User: Which surface of the ESAT-6-like protein from Nocardia does this minibinder cover?

Target: MTDSYRVDLDELDDVSAQLKGFVQFLTESIANIQQRTSALQSQWSGESASAANDAFTKWLAGAQDVADGIETMRTAALSAKDRYNAAVATNLQMLGRTTGNPS

Starting binder: SVEEREKQVKELLEALEKRDEAAIEERFSNKDSSEYKDVEAFRKAGDIEFKGKSKEEIIKIVKERYRNIFSSLLKDLEKELLKVAKQ

Backbone model:
């Protein structure tokens, strides 16, 4: 009983650490992408620069929604190795429609 | 020019992909990183996907997941920026 209870608490801590580490890494990648893309946009003029900024802003919102969704699952799922895996896959599926798996 | 903008987009995305790949390799080589520690958490959680697999096999699977996520995000960005470059 106590060992079973202790294992469940350890699993919750481990899952929370997984999602936190991934969110941090994803956030750093997104920031690097933003910085490099801003440099590109500054080299373009007029409507091209504005359109590129709009495309990037839309992309950024989508990428941040993935990170936010993962963080929400971290705080919501209390014993949910299966739920965490399913939610992460679902959020990535929504963002990553270009993975080449339409069916 | 359109050709110049398209080349700039492709060069940008290639550089971003190389950076993400290098970061993945560095983090999964560093035993103190959150990403390396994630491997131990996957094994302890007993996820059915990881049952019966060695630590090295799990590292390979997790690195592939990170690569797929970052590649998908970059492909979406490239597609949108190329549409703009052609205008």
């Amino acid at each position: 009983m106590t060992d079973s209870y202790r294992v469940d608490l350890d699993e919750l801590d481990d899952v929370s650490a997984q999602l936190k580490g991934f969110v941090q890494f994803l956030t750093e990648s997104i920031a690097n992408i933003q910085q490099r893309t801003s440099a590109l946009q500054s080299q373009w003029s007029g409507e091209s620069a504005s359109a590129a900024n709009d495309a990037f802003t839309k992309w950024l919102a989508g990428a941040q929604d993935v990170a936010d969704g993962i963080e929400t699952m971290r705080t919501a799922a209390l014993s949910a190795k299966d739920r965490y895996n399913a939610a992460v896959a679902t959020n990535l599926q929504m963002l990553g429609r270009t993975t080449g798996n339409p069916s | 020019s359109v050709e110049e903008r398209e080349k700039q987009v492709k060069e940008l995305l290639e550089a971003l992909e190389k950076r993400d790949e290098a970061a993945i390799e560095e983090r999964f080589s560093n035993k103190d990183s959150s990403e390396y520690k994630d491997v131990e958490a996957f094994r302890k959680a007993g996820d059915i996907e990881f049952k019966g697999k060695s630590k090295e096999e799990i590292i390979k699977i997790v690195k592939e997941r990170y690569r797929n996520i970052f590649s998908s995000l970059l492909k979406d960005l490239e597609k949108e920026l190329l549409k703009v470059a052609k205008q």

Expert: It covers a long, mostly helical surface. Binder helix 1 runs from target W44 past L40 and I33 to F25, helix 2 meets target D14 and Q18, and helix 3 lies across target F22, W59 and A52. All structures and binding outcomes here are computed, not measured.

User: What is your verdict on the binder edits R5E and L16I?

Expert: Unfavourable; predicted binding goes down. In the starting design, R5 rests on target W44, and L16 on target I33 and R36. The variant has no reliable pose, so its contacts cannot explain the loss. The start remains the incumbent, the best design so far and the base for the next edits.

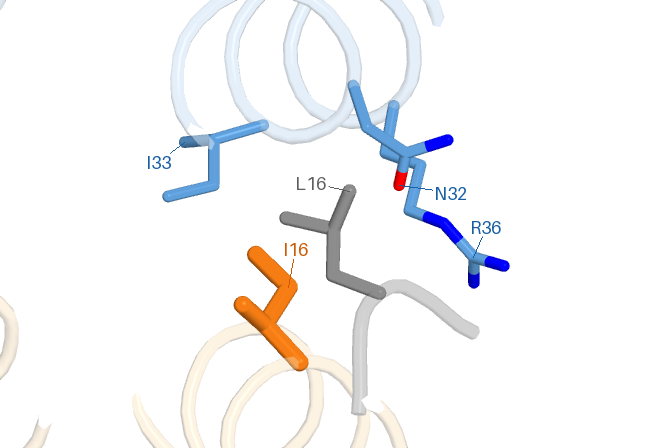
L16I is shown near target N32, I33 and R36, with the old side chain gray, the new one orange and target residues blue. The close-ups each come from a single predicted structure, whose polar contacts are dashed; the text counts only contacts that most of the models share.

User: I69L with F70I: good idea or bad idea?

Expert: Good idea; predicted affinity rises sharply. Position 69 stays against target F22, while 70 keeps target F25 and gives up L26. The aliphatic pair may fit these aromatic rings better, though neither edit can be credited alone. Both enter the incumbent.

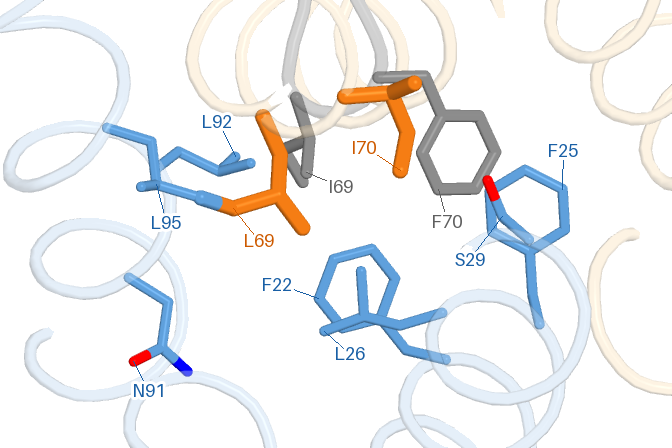
I69L and F70I appear with target F22, F25 and L26.

User: Do R5M and L77F make this a better binder?

Expert: No, a much worse one in the prediction. The incumbent sets R5 against target W44 and L77 against target W59, whereas the variant cannot be placed confidently. Leucine's shape may suit W59 better than a rigid ring does.

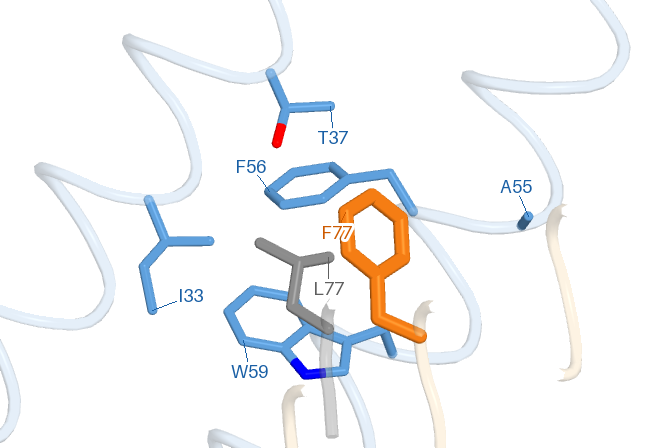
L77F is drawn beside target F56 and W59.

User: Relative to the incumbent, is the A41E, L77K variant tighter or looser?

Expert: Far looser, as modelled, with no dependable pose. A41 touches target D14 in the starting design, so glutamate could bring like charges together. Lysine puts a charge where L77 covers target W59, which could also be costly.

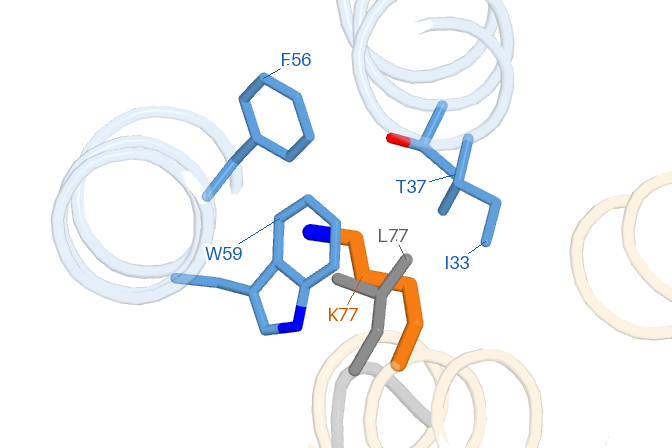
L77K is shown with target I33, F56 and W59.

User: Would L73Y and L77M be worth keeping?

Expert: No, predicted binding declines steeply. Both leucines lie against target W59, and L73 also meets target A63 and makes a backbone hydrogen bond to W59. The new contacts are uncertain, but this patch may need a particular shape as well as hydrophobicity.

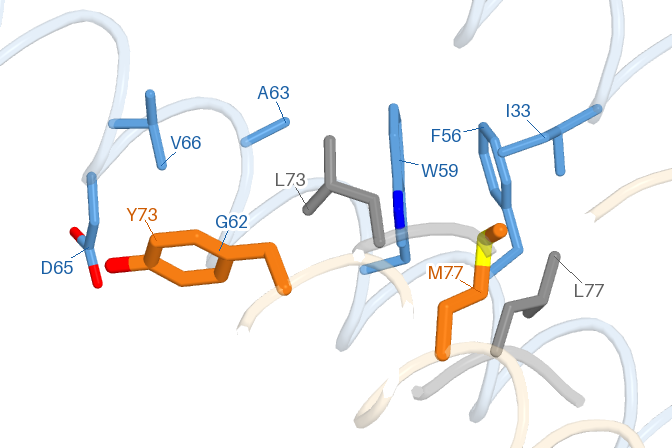
L73Y and L77M appear near target W59, A63 and V66.

User: Do I24W and V84Q give a better or a worse binder?

Expert: A much worse binder is predicted, with no settled placement. Binder I24 normally touches target F25, and V84 nestles among target W44, A51 and A52. Extra bulk at the first site or polarity at the second could be responsible.

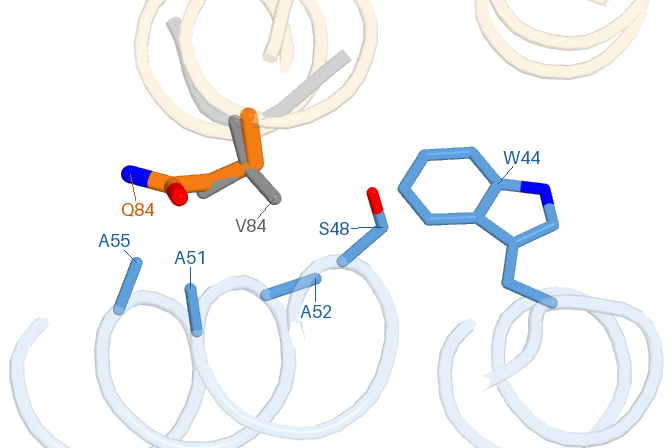
V84Q is drawn with target W44, A51 and A52.

User: How would you judge Q8T with Y66I?

Expert: Unfavourable; computed binding falls a long way. Q8 hydrogen-bonds to target Q43 and W44, and Y66 spans target F22 and F25. The shorter, branched replacements may not reach those partners, though there is no trustworthy pose to check.

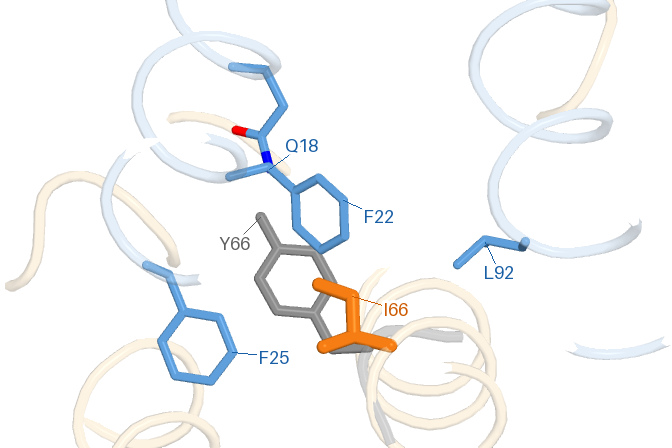
Y66I is shown near target F22 and F25, with the variant laid onto the earlier design's pose.

User: Is G46S with D47A a good idea or a bad one?

Expert: Neither, really; predicted binding holds steady. Neither original loop residue contacts the target consistently, while S46 meets target D14 and A47 grazes it. Binder F42 also gains target A17, and binder L73 gains target L26. The added contacts bring no clear benefit, so the incumbent stays.

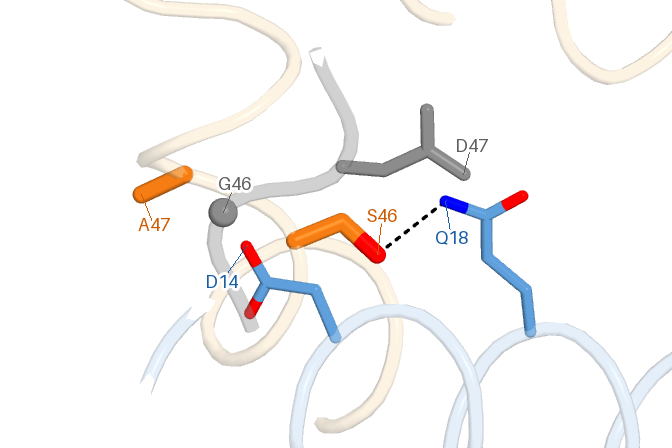
G46S and D47A appear by target D14 and Q18, with the old binder laid onto the new pose.

User: Do V9Y and I24T improve the binder?

Expert: No, it is predicted to be far worse. V9 sits against target W44 and I24 against target F25, but the variant's position is unresolved. Tyrosine may crowd the first ring, and threonine may match the second less well than isoleucine.

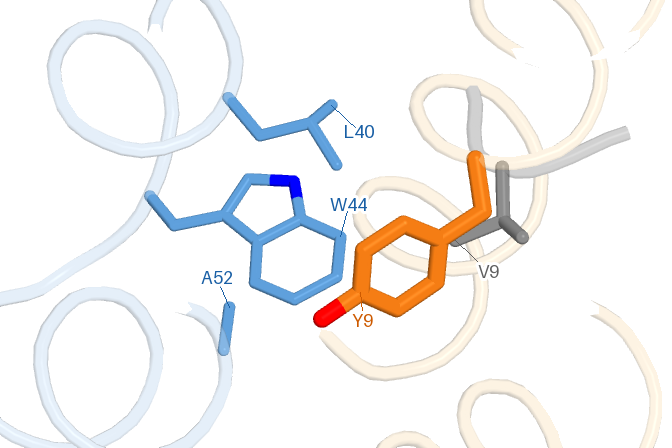
V9Y is shown near target L40 and W44, with the variant laid onto the earlier design's pose.

User: Is binding tighter or looser with L69F and L73S?

Expert: Much looser, by prediction. The edits replace leucines that touch target F22 (from 69) and target W59 and A63 (from 73), and no convincing pose emerges. Leucine's size and shape plausibly suit one or both sites.

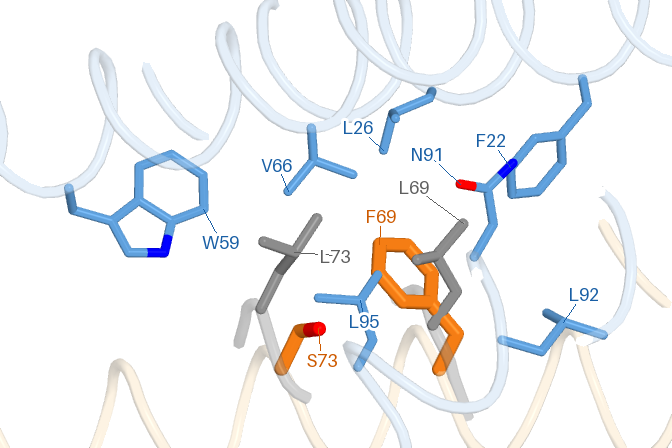
L69F and L73S appear with target F22 and W59, with the variant laid onto the earlier design's pose.

User: Is Y66F alone worth adopting?

Expert: No, expected binding declines greatly. The ring still contacts target F22 and F25, while binder F42 loses target Q18 and binder D38 gains target F22. Only a hydroxyl is removed, so that group appears important, although the contacts at 66 do not show why.

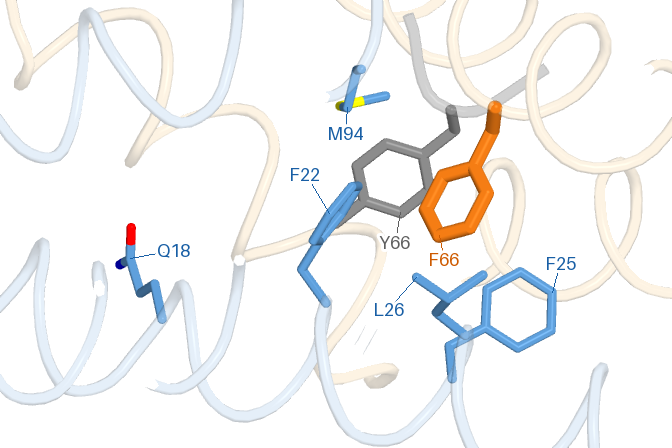
Y66F is drawn among target Q18, F22 and F25.

User: Does D47S turn this into a better or a worse binder?

Expert: A better binder, as computed. Where D47 has no stable contact, S47 lies against target D10 and E11 and hydrogen-bonds to D14. Binder F42 gains target A17, A45 gains target D10, and I48 forms a backbone hydrogen bond with target E11. Trading a negative charge for a small hydroxyl probably lets the loop approach this acidic patch. D47S joins the incumbent.

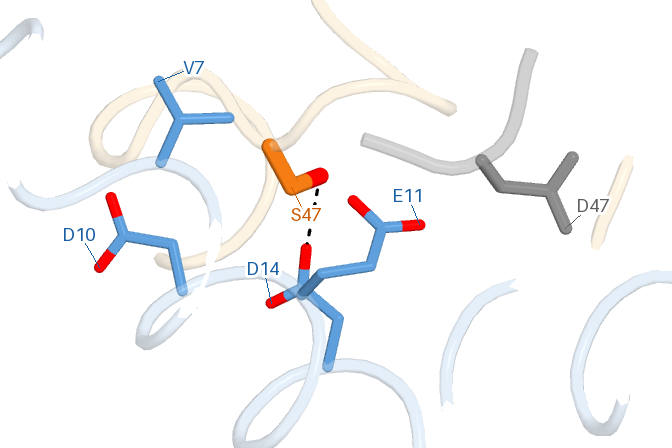
D47S is shown by target D10, E11 and D14, with the old binder laid onto the new pose.

User: What verdict do D20M and R27Q get?

Expert: Unfavourable; modelled binding goes far down. M20 touches target S29 and N32 but lacks aspartate's hydrogen bond to S29. Q27 keeps target F25 but loses the salt bridge to target E28. The pose shifts and helix 2 loses contacts, suggesting that one or both polar links help align the binder.

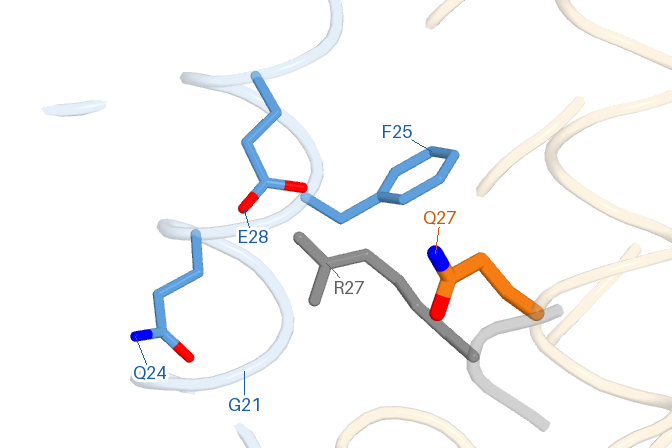
R27Q appears beside target F25 and E28.

User: A45K plus E80K: good idea or bad?

Expert: Good idea; expected affinity rises. Position 45 trades its contact with target D10 for salt bridges to target D13 and D14. E80 only brushes target A55, whereas K80 lies on target W59, as binder D76 now does too. Charge pairing and better coverage of the ring could each help, and both edits pass into the incumbent.

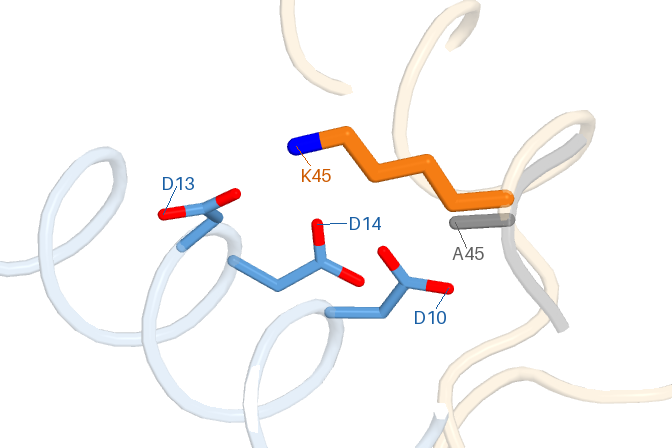
A45K is drawn with target D10, D13 and D14.

User: Is the binder better with Q8A and L74M?

Expert: No, the prediction is much worse. A8 only skims target L40 and W44, without glutamine's hydrogen bonds to target Q43 and W44. Position 74 moves from target I33 to W59 as the pose shifts, and the binder loop loses packing against target V7 and E11. Either edit could disturb the alignment.

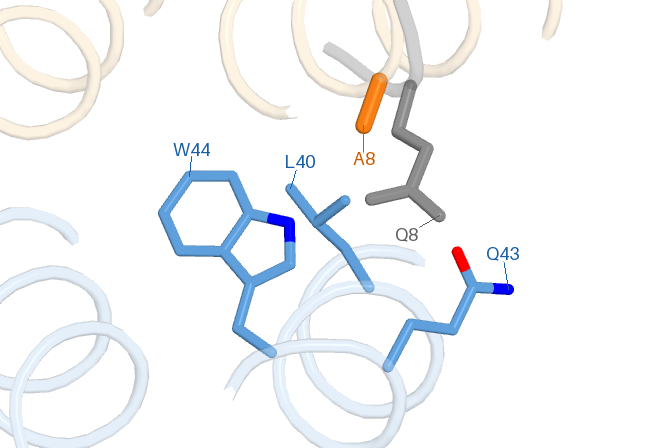
Q8A is shown beside target L40, Q43 and W44.

User: Does the F42I, S47E variant bind more tightly or more loosely than the incumbent?

Expert: Far more loosely, as predicted. F42 covers target D14, A17 and Q18, while I42 reaches only D14. E47 gives up serine's hydrogen bond and brings a negative charge close to target E11 and D14. Lost packing and repulsion are both plausible causes.

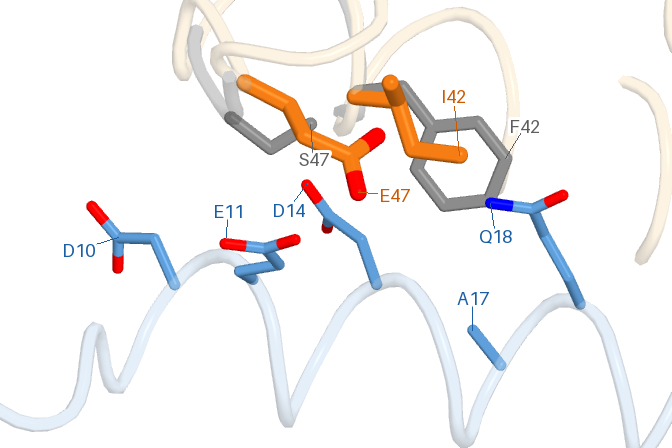
F42I and S47E appear with target E11, D14, A17 and Q18.

User: Would you keep L69V and L73R?

Expert: No, computed binding declines. L69 now reaches target F22, L26 and I70, but valine keeps only F22. R73 retains the backbone hydrogen bond to target W59 while losing leucine's contacts with target L26 and A63. A new hydrogen bond from binder E49 to target Q18 apparently does not offset the thinner packing.

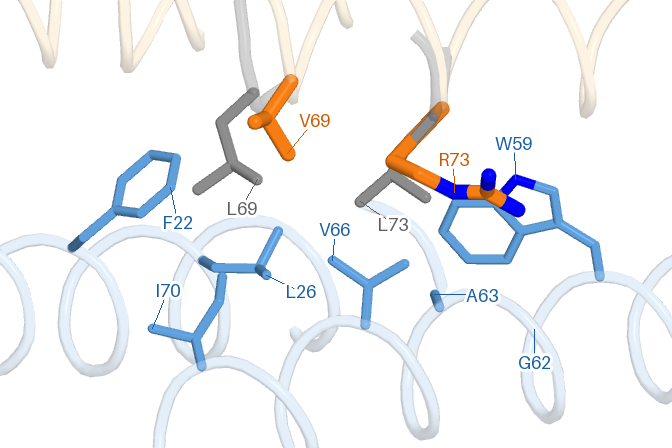
L69V and L73R are drawn among target F22, L26, W59, A63 and I70.

User: Do S47Y and V84W leave the binder better or worse?

Expert: Much worse, in the model. W84 adds target W44 and S48 to valine's contacts with A51 and A52, including a hydrogen bond to the S48 backbone. Y47, however, keeps only target E11, losing D10 and the hydrogen bond to D14, and binder K45 loses its salt bridge to target D13. Disruption at the acidic patch may dominate, but tryptophan could also be a poor fit.

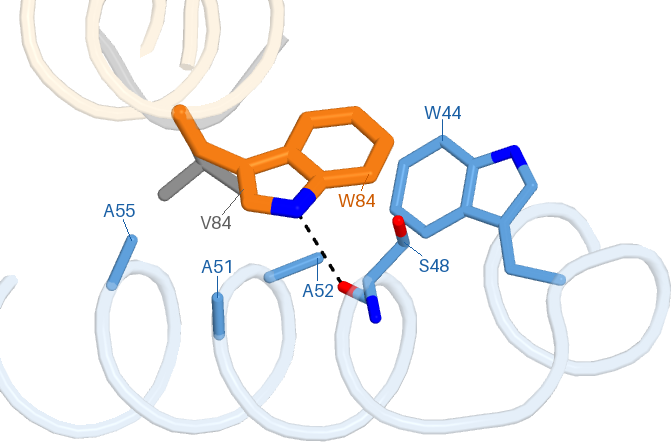
V84W is shown with target W44, S48, A51 and A52.

User: Which design ranks highest overall?

Expert: The incumbent carrying I69L, F70I, D47S, A45K and E80K. It has a confidently modelled interface and is predicted to bind far better than the start.

Its sequence is: SVEEREKQVKELLEALEKRDEAAIEERFSNKDSSEYKDVEAFRKKGSIEFKGKSKEEIIKIVKERYRNLISSLLKDLEKKLLKVAKQ

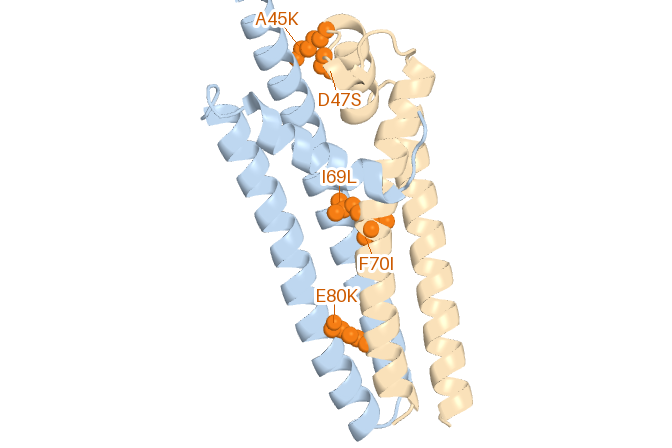
The whole final complex shows the target in pale blue, the binder in pale orange and side chains that differ from the start as orange spheres.

User: What does this target want from a binder?

Expert: Over the target's hydrophobic centre, around F22, F25, L26 and W59, the predictions favour medium-sized aliphatic side chains, as in binder L69, I70, L73 and L77. They also favour tyrosine at binder position 66, which hydrogen-bonds to the backbone of target G21 in the final complex.

At the target's acidic patch, D10 to D14, they favour a small, neutral hydrogen-bonding residue, binder S47, with positive K45 and aromatic F42 nearby. They favour keeping the polar links from binder Q8, D20 and R27, and compact valines at 9 and 84.

Variants fare worse when they put acids near that patch, remove those links, or place bulky, polar or charged residues at the aliphatic sites. Only D47S and Y66F are single edits, so the other preferences are inferred from pairs.